Engineer: The target is a polyketide cyclase from an Acidobacteriota bacterium, or possibly one domain of it. Its site combines a hydrophobic helical patch with neighboring loops and positively charged side chains.

Target sequence: MSVDIDAPTERVWGVMRDVERWHEWTASITSVTRVDHGPLAIGSRARVRQPKLLPAEFIVTELEENTGFTWVTLSPGVTATARHSVEPIPGGTRATLSVQFDGLAAPIVAWMTRNLNDRYLALEAAGLKKRSEALSGAS

Starting minibinder, 70 residues: QHPSSSEKALIELLIVILKAFYAAMKALIKEYARENEGDEEEREELEEIEDDFAESYQETLQALEDLLRR

How do they meet?

Analyst: All structures and outcomes here are predictions, with no measured affinities behind them. The binder's first helix lays Ile17, Leu18 and Phe21 across the patch formed by target Ala105, Ile108 and Val109, then passes target Pro76, Leu54 and Pro55. Its second helix reaches target Arg49, Lys52, Leu53, Trp111 and Met112. Each mutant is compared with the parent sequence, the best design so far, and only improvements carry forward.

Engineer: What do Y32R, E42Q and F53Y do together?

Analyst: Predicted affinity is much lower. Binder Tyr32 hydrogen-bonds to target Arg49 and rests on Pro55, whereas arginine bonds to the Pro55 backbone. Binder Gln42 trades a salt bridge with Arg49 for a hydrogen bond, and Tyr53 stays against target Met112. Charge repulsion near Arg49 may contribute, but no mutation is isolated.

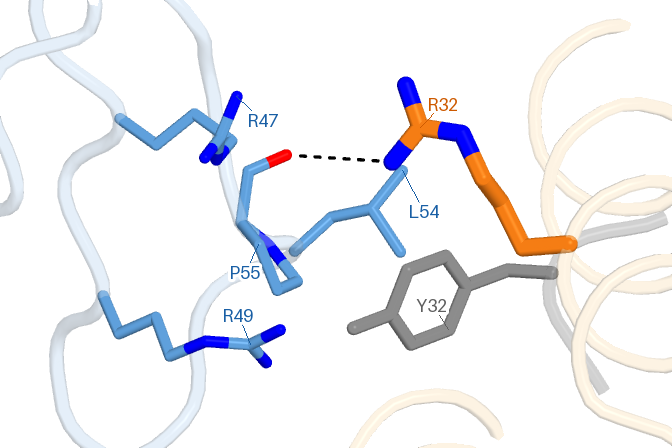
Y32R beside target Arg49 and Pro55, with the old side chain gray, the new one orange and target residues blue. The close-ups each come from a single predicted structure, whose polar contacts are dashed; the text counts only contacts that most of the models share.

Engineer: And E42V alone, in the second helix?

Analyst: It is predicted to be harmless, though no better. Valine gives up the salt bridge to target Arg49, and binder Tyr32 loses its hydrogen bond there too, so both links look dispensable.

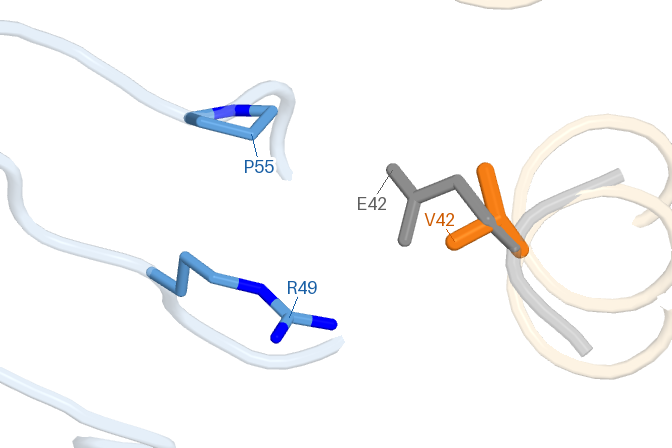
E42V near target Arg49 and Pro55.

Engineer: What about I49D, further along that helix?

Analyst: A large predicted loss. Binder Ile49 sits against target Lys52 and Leu53. The mutant cannot be placed reliably, so its contacts are unknown, but burying a charge where a hydrocarbon sat is plausibly costly.

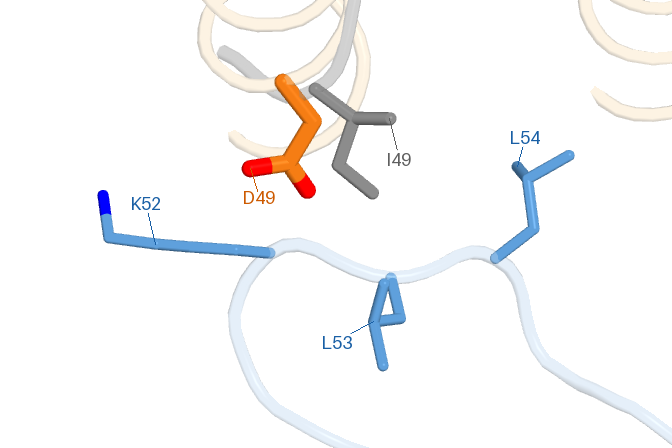
I49D laid onto the parent's pose, beside target Lys52, Leu53 and Leu54.

Engineer: How do Y32M, F53L and S56G fare?

Analyst: Predicted affinity decreases. Binder Met32 touches target Leu54 and Pro55 without the Arg49 hydrogen bond, Leu53 hardly reaches target Met112, and binder Phe21 loses target Ala105. Gly56, like serine, only grazes Met112. Thinner packing and glycine's tendency to loosen helices could both matter.

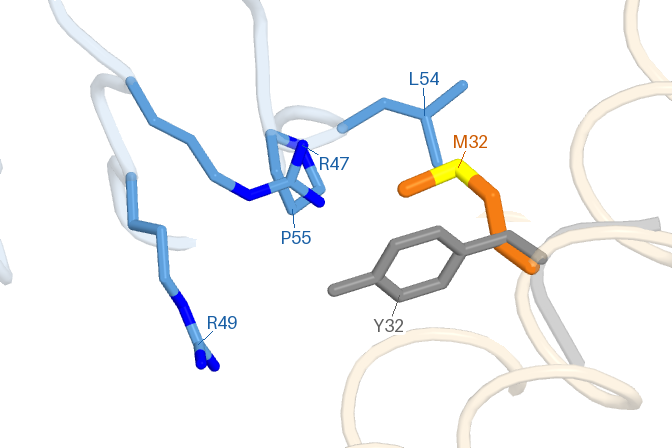
Y32M with target Arg49, Leu54 and Pro55.

Engineer: What if the first helix takes Y32E?

Analyst: Predicted affinity is about level. Glutamate keeps the contact with target Pro55 and forms salt bridges to Arg47 and Arg49. Such pairs may only just repay the cost of shedding water.

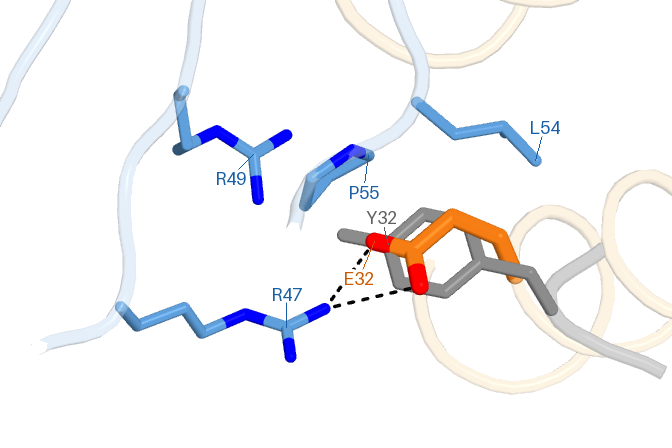
Y32E with target Arg47, Arg49 and Pro55.

Engineer: And I17L, F21W and Y32M, all in that helix?

Analyst: The combination is computed to be unfavorable. Binder Leu17 loses target Ala105 and only brushes Ile108. Binder Trp21 adds target Met112, while binder Phe53 shifts from Met112 to Leu54, and Met32 again exchanges the Arg49 bond for Leu54 contact. The new packing apparently fails to replace the old.

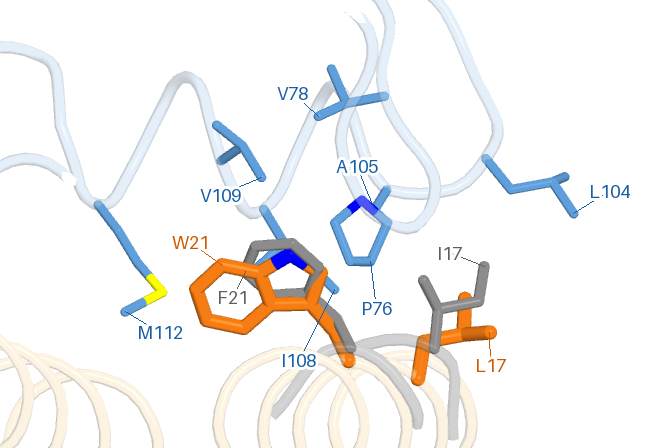
F21W and I17L with target Ala105, Ile108, Val109 and Met112.

Engineer: What does F21L do by itself?

Analyst: Predicted affinity is lower. The phenylalanine ring lies on target Ala105 and Val109, whereas leucine merely skims Pro76, Ile108 and Val109. Other contacts rearrange, with binder Met25 moving from target Pro76 to Leu54. This position seems to need a ring's reach.

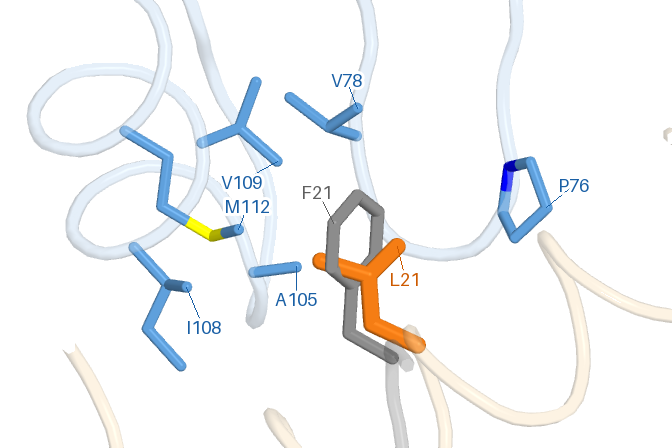
F21L among target Pro76, Ala105, Ile108 and Val109.

Engineer: How about D52E, S56D and Y57F in the second helix?

Analyst: They are predicted to be very harmful. Binder Glu52 keeps the salt bridge to target Lys52 and adds packing, while positions 56 and 57 remain at the fringe of target Met112. These contacts don't explain the drop.

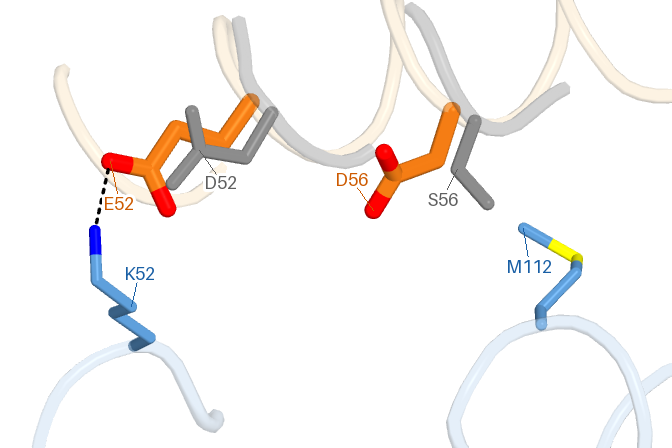
D52E and S56D with target Lys52 and Met112.

Engineer: And D52G alone?

Analyst: There is little change in predicted affinity. Glycine makes no lasting target contact, so the aspartate's salt bridge to target Lys52 appears to contribute little.

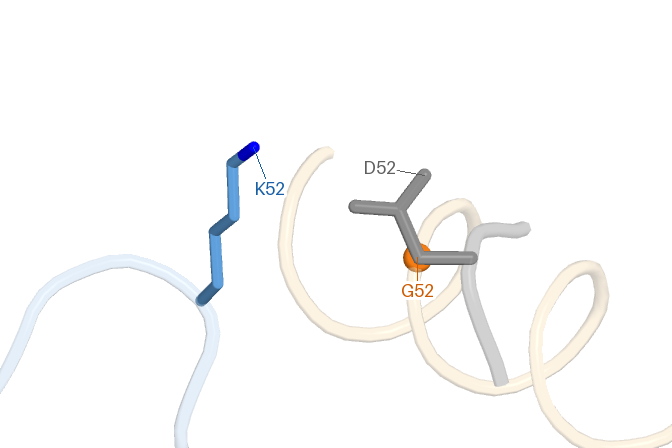
D52G beside target Lys52.

Engineer: What comes of E42P, L46M and I49F?

Analyst: A predicted loss. Binder Met46 and Phe49 gain packing on target Leu54, but binder Ile29 loses it, and positions 32 and 42 lose their links to target Arg49. Since E42V sheds those links harmlessly, crowding around Leu54 or proline straining the second helix is the likelier cause.

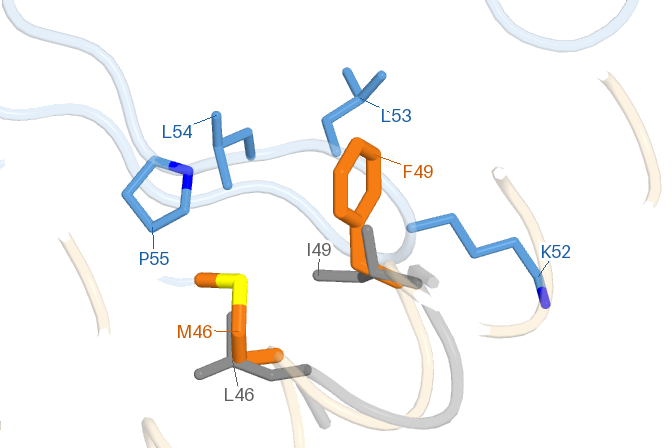
I49F and L46M with target Lys52, Leu53 and Leu54.

Engineer: What about L18I, in the first helix?

Analyst: Predicted affinity decreases sharply. Binder Leu18 leans on target Ile108, and the mutant has no trustworthy bound arrangement to compare. Isoleucine branches closer to the backbone, which may fit this helical position poorly.

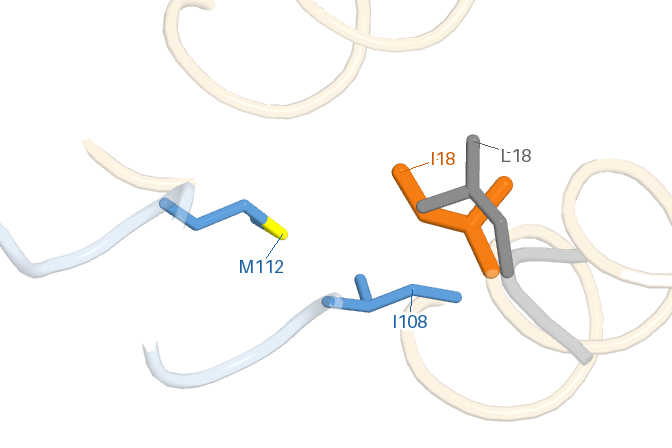
L18I near target Ile108 and Met112.

Engineer: And F21Y?

Analyst: Predicted affinity is higher, and this mutant becomes the parent sequence. Tyrosine covers target Ala105 and Val109 just as phenylalanine does. Its added hydroxyl shows no hydrogen bond to the target, so the contacts leave the gain unexplained.

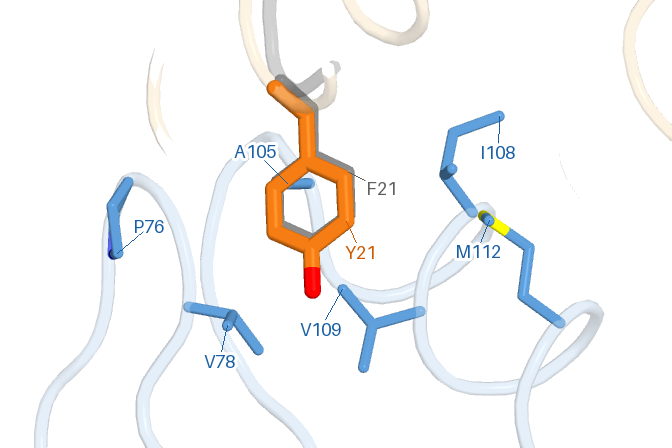
F21Y among target Pro76, Ala105, Val109 and Met112.

Engineer: With Tyr21 in place, what does L28Q do?

Analyst: It is computed to be neutral. Binder Leu28, in the first helix, now touches target Leu54 and Pro76. Glutamine keeps only Pro76, suggesting that a fully hydrophobic side chain is optional here.

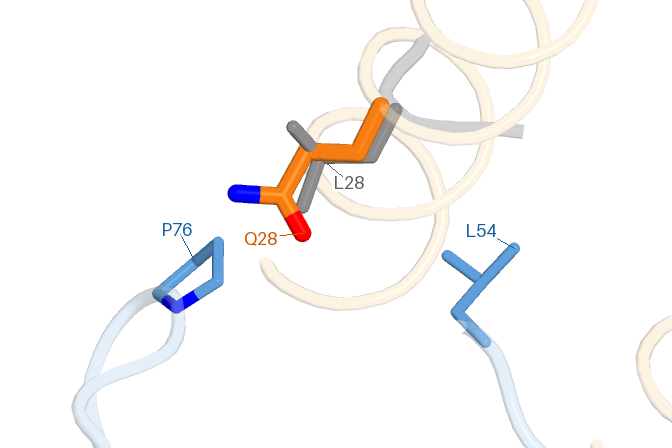
L28Q with target Leu54 and Pro76.

Engineer: And L28R?

Analyst: Predicted affinity again holds steady, so leucine stays. Arginine replaces the packing with a hydrogen bond to the backbone of target Leu74, apparently an even trade.

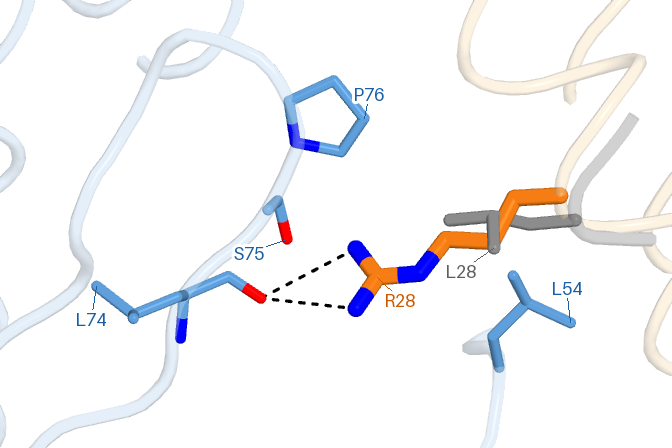
L28R with target Leu54, Leu74 and Pro76.

Engineer: How does S56Y fare in the second helix?

Analyst: It is computed to be strongly unfavorable. Serine scarcely meets target Met112, while tyrosine packs against it, so lost contact isn't the explanation. The ring may be too bulky for this spot.

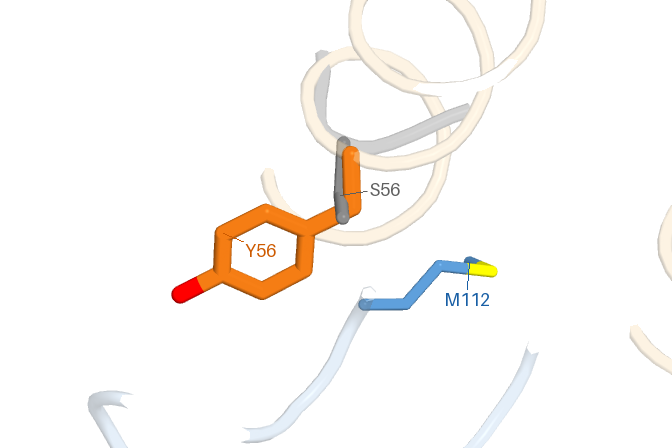
S56Y beside target Met112.

Engineer: What about I17Q in the first helix?

Analyst: That mutation is predicted to be harmful. In this parent sequence, binder Ile17 nestles against target Leu104 and Ala105, while glutamine makes only glancing contact with Leu104 and Ile108. A polar amide probably suits that greasy surface poorly.

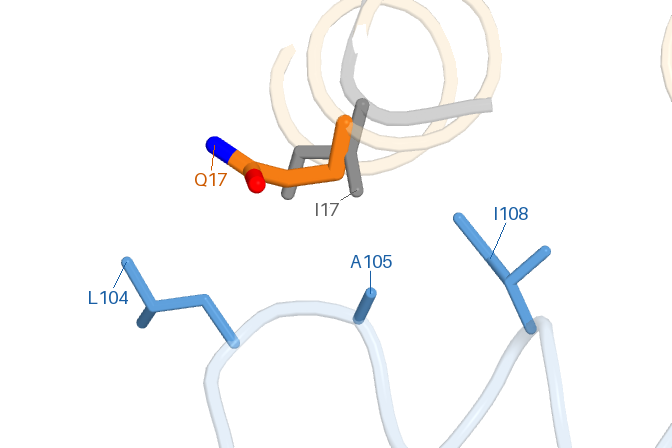
I17Q with target Leu104, Ala105 and Ile108.

Engineer: And I29F, E42Y and T60F?

Analyst: Predicted affinity decreases. Binder Phe29 keeps target Leu54, and Tyr42 lies against target Arg49 in place of the salt bridge. Binder position 60 moves from target Met112 to Ile108 and Trp111. Binder Tyr21 gains Ile108, but Ile17 loses Ala105. The added rings may shift how the helices sit, though none can be blamed individually.

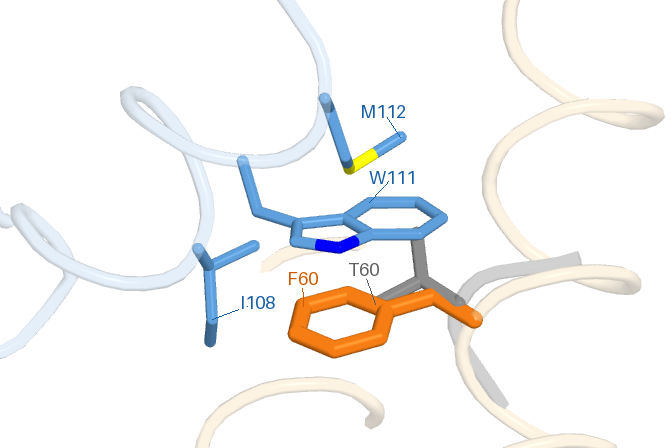
T60F with target Ile108, Trp111 and Met112.

Engineer: What do L18A, E44A and E47K do?

Analyst: They bring a predicted gain, and all three carry forward. Binder Ala18 still touches target Ile108, and binder Ser56 gains a hydrogen bond to the backbone of target Met112. Positions 44 and 47, in the second helix, have no persistent target contact before or after. A smaller residue at 18 may let the binder settle closer, but the altered charges could also matter.

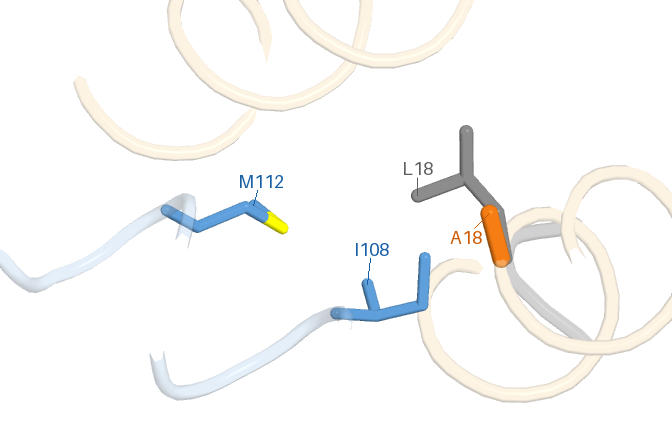
L18A near target Ile108 and Met112.

Engineer: Which design is best overall?

Analyst: The one carrying L18A, F21Y, E44A and E47K. Its predicted affinity is higher than the starting design's, and its interface is modelled with confidence.

Final sequence: QHPSSSEKALIELLIVIAKAYYAAMKALIKEYARENEGDEEERAELKEIEDDFAESYQETLQALEDLLRR

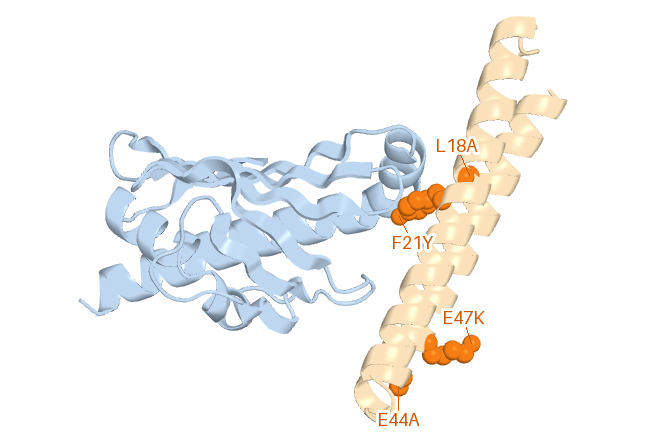
The whole final complex, with the target pale blue, the binder pale orange and side chains that differ from the start as orange spheres.

Engineer: So what does this target want from a binder?

Analyst: The predictions favor closely fitted hydrophobic packing. Against the target's helical patch, that means isoleucine at binder position 17 and an aromatic ring at 21, preferably tyrosine. Position 18 accepts leucine or alanine, with alanine's benefit seen only alongside E44A and E47K. Binder Ile49 suits the target loop from Lys52 to Leu54. The best design also keeps Phe53 and a small serine at 56 against target Met112, although Phe53 is never changed alone.

The polar edge is more forgiving. Binder positions 28 and 32 can take polar or charged side chains, and the salt bridge from either 42 or 52 can go at little predicted cost. The predictions argue against isoleucine at 18, aspartate at 49, tyrosine at 56, leucine at 21 and glutamine at 17, and against assuming that an added contact makes a better design.